# Mutations in a minibinder against a FAS1-like dehydratase domain-containing protein

The target was a FAS1-like dehydratase domain-containing protein from the Terrabacteria group.

Target sequence: MAVDRSLIGKESPEEVFEVERGAIRKFAEAIGDPHPAFRSGEIAPPTFPTTFRMGIPGVNLELSRVLHGEQEYSYRRPIRAGDRLRCKTRVADVYEREGRLGKMTFLVTEIEGRDEAGELVFTGRSTIIVR

Starting binder sequence: QPKSEYTLKFEVNIDDDDEDSLKGYAGLDVTVTVTIGDKERTAVFRVPEGEDDFPLIFGAADDAPEVRELIPEWYEANR

Predicted complex (target, then binder):
């Protein structure tokens, strides 16, 4: 399916991500963050939700044609080892720009992650440029 | 009392009229902003050569000291 404005409002199924101490440790090592709480795997670095792999129904993107232009995360509390996070994404916007190099399509998605009590832990907003 | 919300934002400085800025991340400037309540810190750094992924590798270690300064403080306060 082409990336166009008909995608606005589409949502992923809810997925549960179990946050494992080992996954946090590996992520902290990979990004080079020396903070002891990250390296021990006790709490996740603020970019950790990029590891939560979620698709959007009807969207199939060729990686060679995309550029990640913007990523935002907002936290009510840190993600901790042992969390079980219920995450859902949605297409928040689709818009286009015409540049000298042709048309670029911007896909904006949002994610929410809630704990088992239903309390919001984090949100994310991602802008991907499709050429 | 409402908790202060931590917001982290990465923006790749892409010039849609520049062919090189559309080919990948290497050599592009990234603006990183951290907001906690009414405090805000911003840093700009350049994506290293050979980097294929959006700036996940720009954690606190090397490339955004201004951002690194705030991350541990808020995280310790909210453990």
């Amino acid at each position: 399916m082409a990336v166009d404005r008909s995608l606005i409002g589409k949502e992923s199924p809810e997925e549960v991500f179990e946050v494992e101490r080992g996954a946090i440790r590996k992520f902290a090592e990979a990004i080079g963050d020396p903070h002891p709480a990250f390296r021990s795997g006790e709490i996740a670095p603020p970019t950790f939700p990029t590891t939560f792999r979620m698709g959007i129904p009807g969207v199939n993107l060729e990686l060679s044609r995309v550029l990640h232009g913007e990523q935002e995360y907002s936290y009510r509390r840190p993600i901790r080892a042992g969390d079980r996070l219920r995450c859902k994404t949605r297409v928040a916007d689709v818009y286009e720009r015409e540049g000298r190099l042709g048309k670029m399509t911007f896909l904006v998605t949002e994610i929410e992650g809630r704990d088992e009590a239903g309390e919001l832990v984090f949100t994310g907003r991602s802008t991907i440029i499709v050429r | 009392q409402p908790k202060s919300e931590y917001t982290l934002k990465f923006e790749v400085n892409i010039d849609d009229d520049d062919e090189d800025s559309l080919k990948g991340y290497a050599g592009l400037d990234v603006t990183v902003t951290v907001t906690i309540g009414d405090k805000e810190r911003t840093a700009v750094f350049r994506v290293p050569e050979g980097e294929d992924d959006f700036p996940l590798i720009f954690g606190a270690a090397d490339d955004a000291p201004e951002v690194r300064e705030l991350i541990p403080e808020w995280y310790e306060a909210n453990r």

All structures and binding outcomes here were computed predictions, not experimental measurements.

## Tyrosine in place of Lys9

The first candidate, with tyrosine in place of Lys9, ranked lower than the starting sequence. On the binder's first strand, Lys9 had rested against target Glu72, whereas tyrosine found no lasting partner and the binder's pose changed. A positive side chain may suit that acidic neighbor better than an aromatic ring.

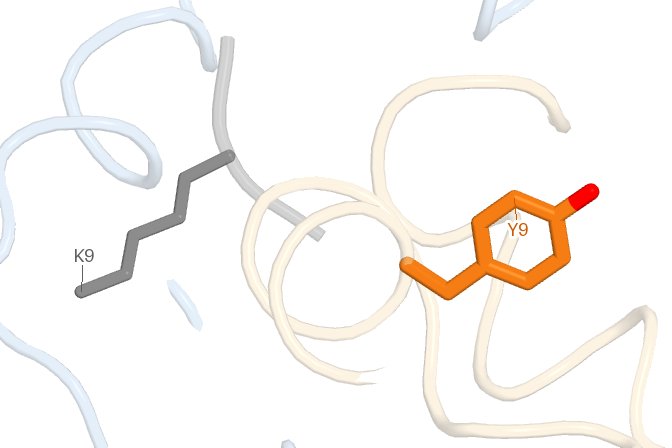
Tyrosine (orange) in place of Lys9 (gray), with the old binder overlaid on the new pose and no target residue (otherwise blue) near enough to draw. These views use one predicted model apiece and draw its polar contacts as dashes; the discussion ignores those that don't recur across predictions.

## Histidine in place of Phe10, valine in place of Asp18

The calculation disfavored histidine in place of Phe10 combined with valine in place of Asp18. Histidine kept the strand's backbone hydrogen bond to target Gln71 but lost the packing on Thr47. Loop position 18 only grazed the target in either form, though nearby binder Asp16 and Asp17 lost contacts with target Met104 and Arg100. Either mutation could have been responsible.

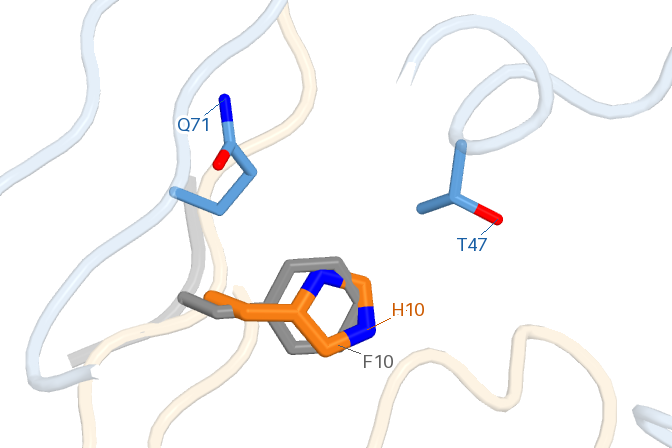
Histidine in place of Phe10, with target Thr47 and Gln71.

## Glutamate in place of Tyr6

Glutamate in place of Tyr6 had a negative predicted effect. This first-strand tyrosine had packed against target Pro46 and Tyr75 and paired with the latter's backbone. Glutamate only brushed target Tyr75, and binder Thr7 lost its hydrogen bond to target Ser74. A charged group was probably a poor match for this largely nonpolar patch.

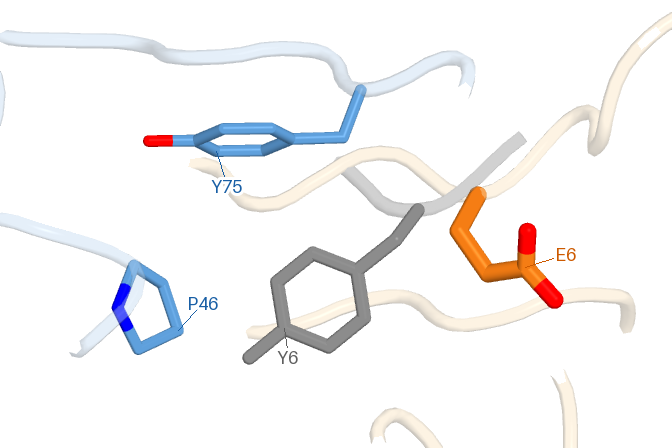
Glutamate in place of Tyr6, beside target Pro46 and Tyr75.

## Leucine in place of Phe10, alanine in place of Phe54

With leucine in place of Phe10 and alanine in place of Phe54, the ranking hardly moved, and the parent sequence was retained. Leucine preserved the backbone bond to target Gln71 without packing on Thr47. In the second helix, alanine gave up most of the ring's contact with target His68 and Gln71. Neither aromatic ring appeared essential.

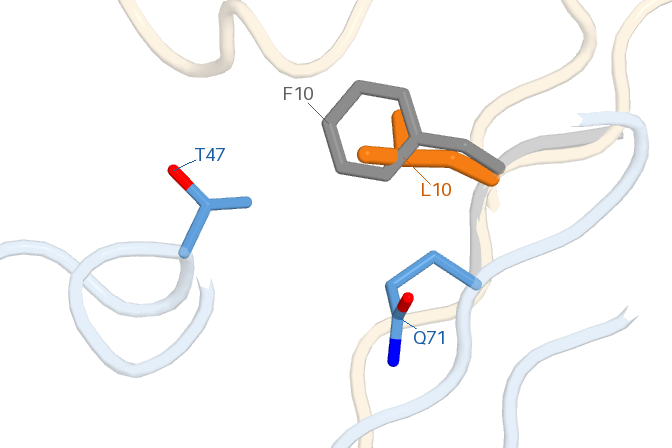
Leucine in place of Phe10, with target Thr47 and Gln71.

## Threonine in place of Ala60

Threonine in place of Ala60 made little predicted difference and was not kept. This second-helix position traded a backbone hydrogen bond to target Asp33 for glancing contact with Ile31 and Asp33, suggesting that the bond had contributed little.

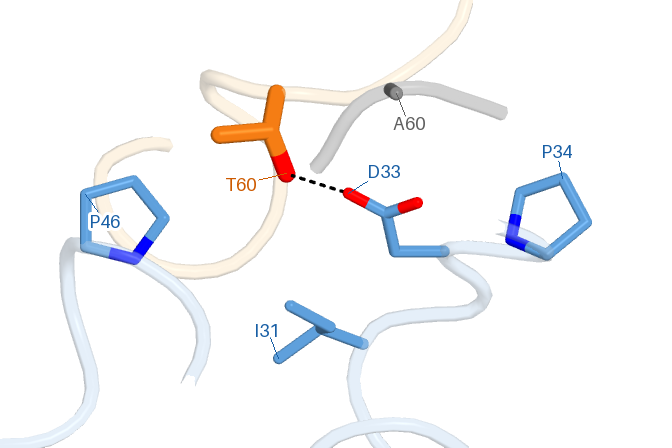
Threonine in place of Ala60, near target Ile31, Asp33, Pro34 and Pro46.

## Leucine in place of Asp16

The candidate with leucine in place of Asp16 ranked higher and became the parent sequence. The loop aspartate had formed a salt bridge with target Arg97 and touched Met104. Leucine gave up the bridge but packed against both Met104 and Phe106, while binder Ile14 gained contact with target Ile129. Covering this hydrophobic cluster was apparently worth more than the charge pair.

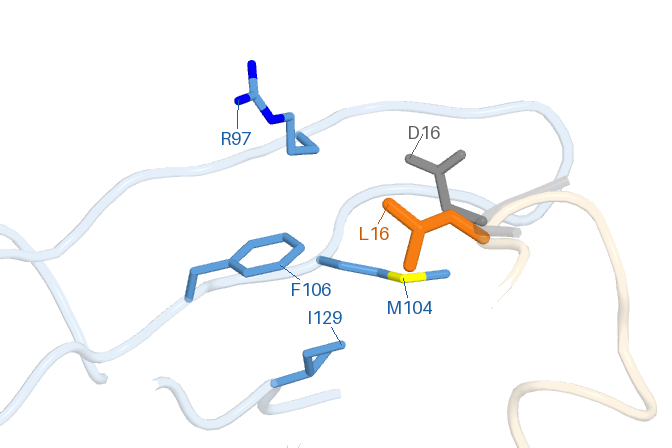
Leucine in place of Asp16, among target Arg97, Met104, Phe106 and Ile129.

## Leucine in place of Tyr6, glutamine in place of Asp63

Together, leucine in place of Tyr6 and glutamine in place of Asp63 were favored by the calculation, and both were carried forward. Leucine held the backbone pairing with target Tyr75 without the old ring's packing, and binder Glu5 gained a salt bridge to target Arg76. In the second helix, where Asp63 had lacked a consistent partner, glutamine packed against target Asp33 and hydrogen-bonded to it. An amide can donate a hydrogen bond to a carboxylate, which plausibly helped, but the two mutations' contributions were not separated.

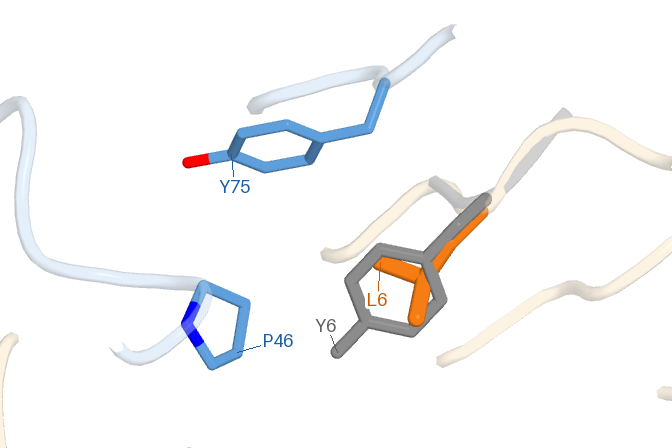
Leucine in place of Tyr6, beside target Pro46 and Tyr75.

## Lysine in place of Leu8, tryptophan in place of Asp62

The predicted effect of lysine in place of Leu8 plus tryptophan in place of Asp62 was negative. Lysine maintained the strand's contacts with target Pro46 and Tyr73 and also reached Thr47. In the second helix, tryptophan lost the aspartate's packing on target Pro46, and binder Gly59 lost its backbone bond to target Thr47. The cost may have come from a charge beside the proline, the bulky indole, or both.

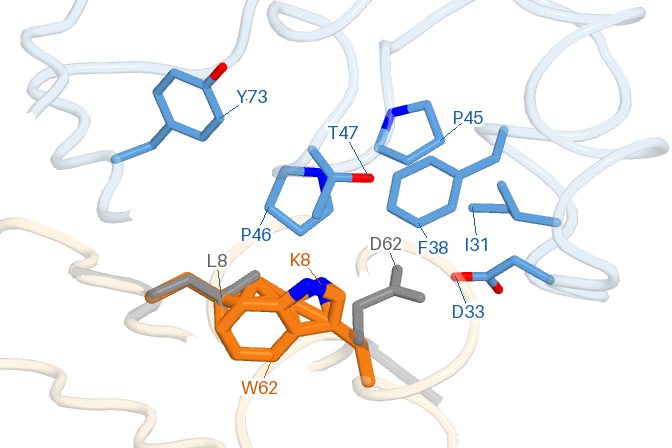
Lysine in place of Leu8 and tryptophan in place of Asp62, with target residues including Asp33, Pro46, Thr47 and Tyr73.

## Leucine in place of Gln63

Leucine in place of Gln63 ranked lower than the parent sequence. The hydrogen bond and packing with target Asp33 disappeared, and other second-helix contacts with target Ala30, Pro46 and Thr47 went too. This single mutation suggested that a polar side chain suited the position better than a hydrocarbon of similar size.

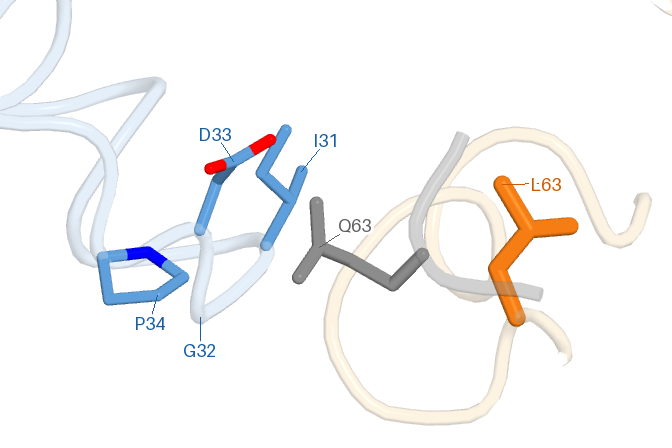
Leucine in place of Gln63, near target Ile31, Gly32, Asp33 and Pro34.

## Glutamine in place of Leu6

The calculation strongly disfavored glutamine in place of Leu6. Backbone pairing with target Tyr75 survived, but distant binder Ile14 lost its packing on target Leu67 and Ile129, and binder Gly59 its bond to target Thr47. As with glutamate earlier, position 6 seemed to prefer a hydrophobic side chain, although the local contacts did not explain so large a drop.

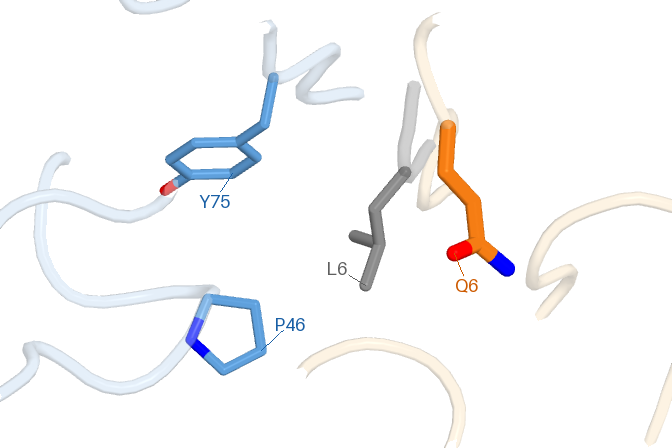
Glutamine in place of Leu6, beside target Pro46 and Tyr75.

## Leucine in place of Gln63, alanine in place of Arg79

A candidate pairing leucine in place of Gln63 with alanine in place of Arg79 ranked lower. Leucine touched target Asp33 this time but could not hydrogen-bond to it. At the binder's C-terminus, alanine kept a backbone bond to target Arg80 and lost the salt bridge to Glu42. Since Leu63 had been disfavored alone, the bridge's value remained unclear.

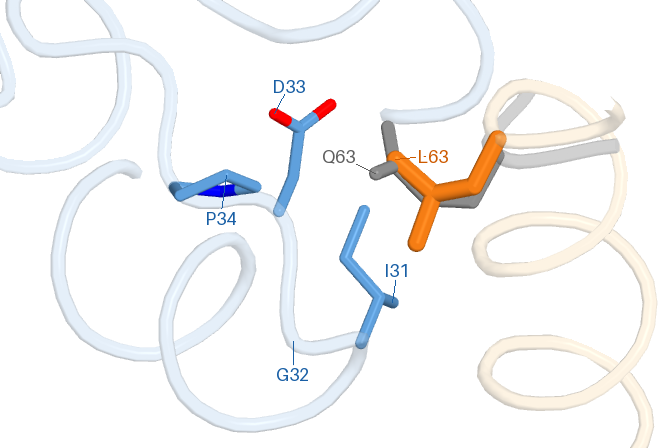
Leucine in place of Gln63, with target Ile31, Gly32, Asp33 and Pro34.

## Proline in place of Asp62

Proline in place of Asp62 was roughly neutral in the calculation and was not adopted. It removed a negative charge near target Asp33 and packed on Thr47 instead of Pro46. Binder Gln63 meanwhile moved its hydrogen bond from target Asp33 to the backbone of Ile31. Gains and losses may have canceled.

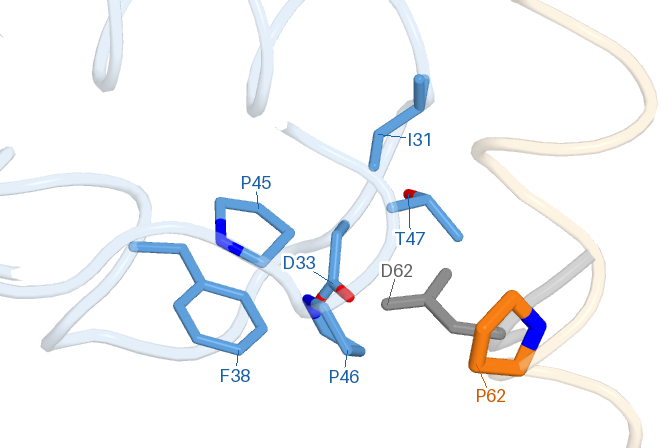
Proline in place of Asp62, with target residues including Ile31, Asp33, Pro46 and Thr47.

## Glycine in place of Asp17, asparagine in place of Gly59

Glycine in place of Asp17, combined with asparagine in place of Gly59, was disfavored. The new loop glycine hydrogen-bonded to target Arg100 through its backbone but lacked the aspartate's packing. Asparagine leaned on target Ile31 instead of bonding to Thr47, and its helix lost contacts with target Pro46 and Asp33. A looser loop or a crowded helix could each account for the result.

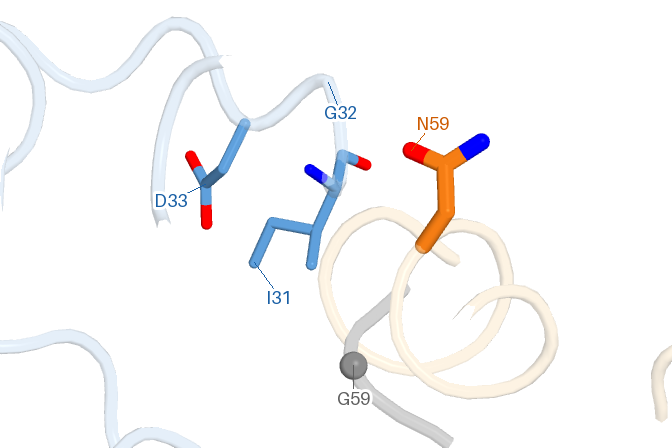
Asparagine in place of Gly59, near target Ile31, Gly32 and Asp33, with the old binder overlaid on the new pose.

## Histidine in place of Thr7, alanine in place of Asp17

Histidine in place of Thr7 with alanine in place of Asp17 ranked about level with the parent sequence, which was kept. On the strand, histidine retained a hydrogen bond to target Ser74 and added others to Glu72 and the Tyr73 backbone. Alanine still touched target Arg100 but no longer bonded to its backbone. The added polar contacts brought no net predicted gain in this combination.

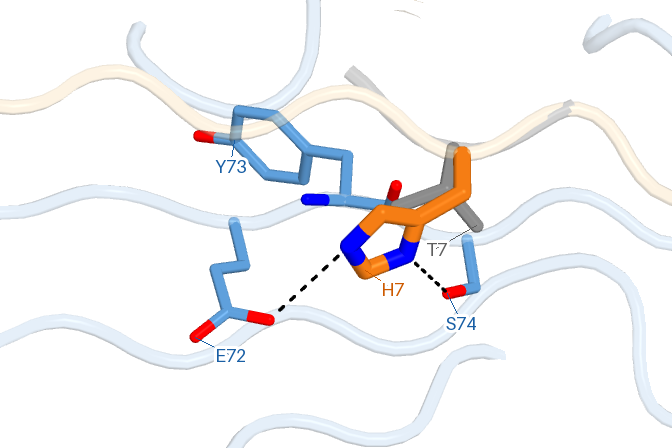
Histidine in place of Thr7, alongside target Glu72, Tyr73 and Ser74.

## Isoleucine in place of Leu16

The ranking was essentially unchanged by isoleucine in place of Leu16, so leucine stayed. Isoleucine packed on target Met104 without reaching Phe106. Hydrophobic character seemed to matter more at this loop position than exact shape.

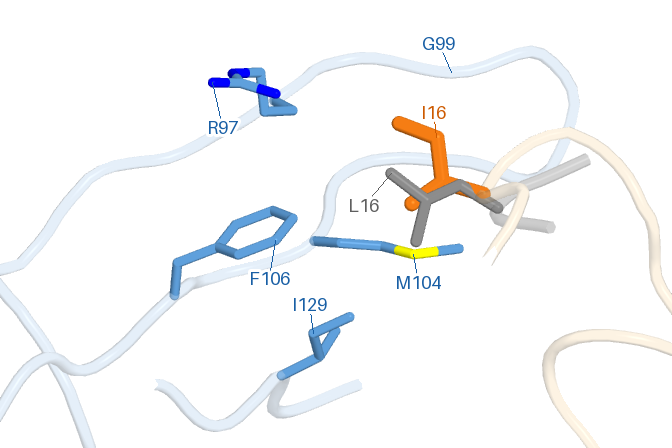
Isoleucine in place of Leu16, with target residues including Met104, Phe106 and Ile129.

## Isoleucine in place of Leu6

Isoleucine in place of Leu6 was neither favored nor disfavored, and the parent sequence stood. It preserved the backbone pairing with target Tyr75 and also packed against that residue. This tolerance fitted a preference for nonpolar side chains at position 6.

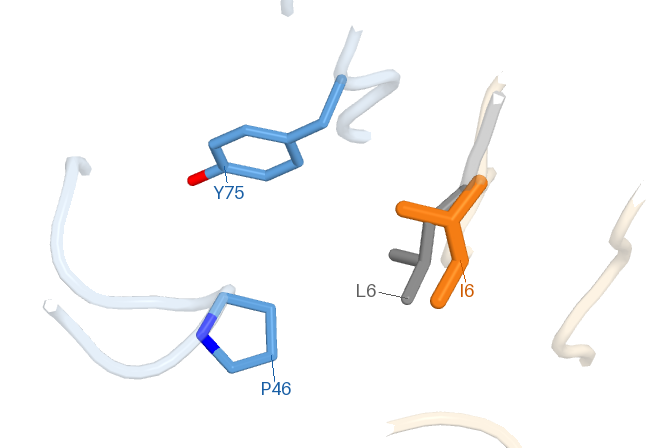
Isoleucine in place of Leu6, beside target Pro46 and Tyr75.

## Isoleucine in place of Phe58

Isoleucine in place of Phe58 had a positive predicted effect and joined the parent sequence. The second-helix phenylalanine had lain against target Gln71, whereas isoleucine met Thr47. Binder Pro55 gained packing on target Thr50, binder Arg68 formed a salt bridge with target Asp33, and binder Gln63 switched its hydrogen bond to the target's Ile31 backbone. The smaller side chain may have let the helices settle more favorably, even though binder Gly59 and Asp62 lost contacts.

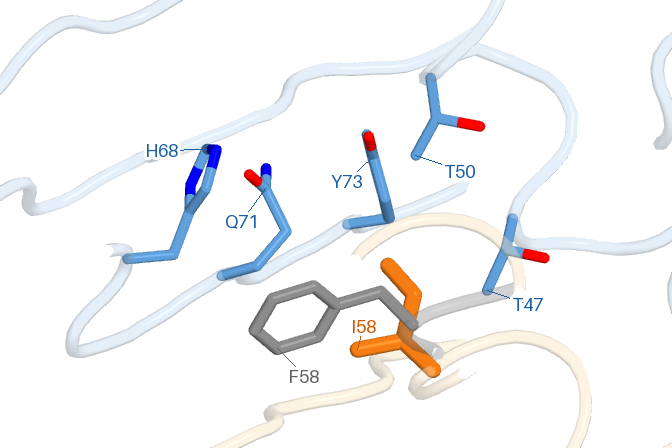
Isoleucine in place of Phe58, among target Thr47, Thr50, His68, Gln71 and Tyr73.

## Alanine in place of Asp62

With alanine in place of Asp62, the candidate ranked lower. Alanine removed the like charge near target Asp33 and only skimmed Thr47, while binder Tyr75 gained contact with target Pro46. These contacts did not explain the drop. Because proline had been tolerated in an earlier parent sequence, local backbone shape may have mattered more than charge.

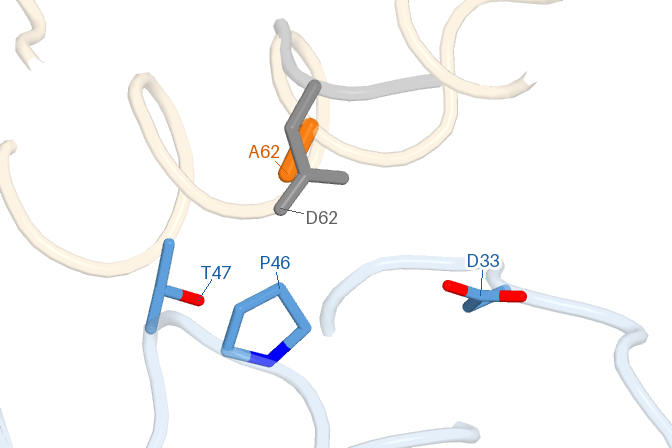
Alanine in place of Asp62, near target Asp33, Pro46 and Thr47.

## Leu6, Leu16, Ile58 and Gln63 combined

The best candidate overall carried leucine in place of both Tyr6 and Asp16, isoleucine in place of Phe58, and glutamine in place of Asp63. It ranked far higher than the starting sequence, and its interface was predicted with confidence.

Final binder sequence: QPKSELTLKFEVNIDLDDEDSLKGYAGLDVTVTVTIGDKERTAVFRVPEGEDDFPLIIGAADQAPEVRELIPEWYEANR

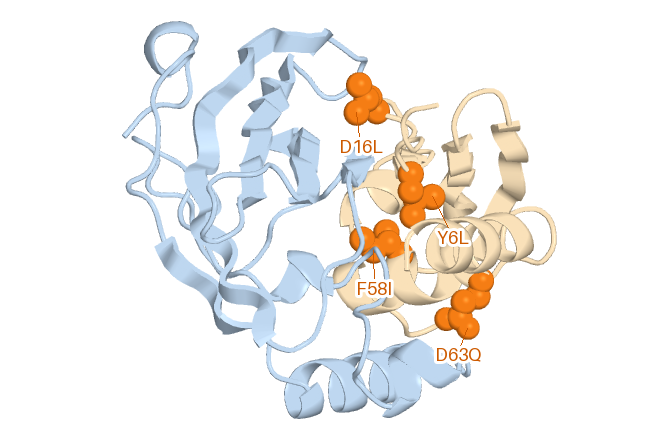
The whole final complex, with the target pale blue, the binder pale orange and side chains that differ from the start as orange spheres.

## What the predictions favored

The favored designs paired the backbone of binder residues 6, 8, 10 and 12 with target Tyr75, Tyr73, Gln71 and Gly69. Hydrophobic side chains were preferred near both ends of this strand: leucine or isoleucine at position 6, beside target Tyr75, and at position 16, by the target's Met104 and Phe106 patch.

In the second helix, the predictions favored isoleucine over phenylalanine at 58, and a hydrogen-bonding glutamine at 63 facing target Ile31 and Asp33. In the third helix, binder Trp74 and Tyr75 packed around target Pro78, although neither was varied.

The calculation argued against glutamate or glutamine at binder position 6, tyrosine at 9, aspartate at 16, alanine at 62 and leucine at 63. Binder His10 with Val18, Lys8 with Trp62, and Gly17 with Asn59 were disfavored but tested only as pairs. Adding hydrogen bonds or removing a like charge did not reliably improve predicted binding, so such mutations were best judged by their effect on the whole interface.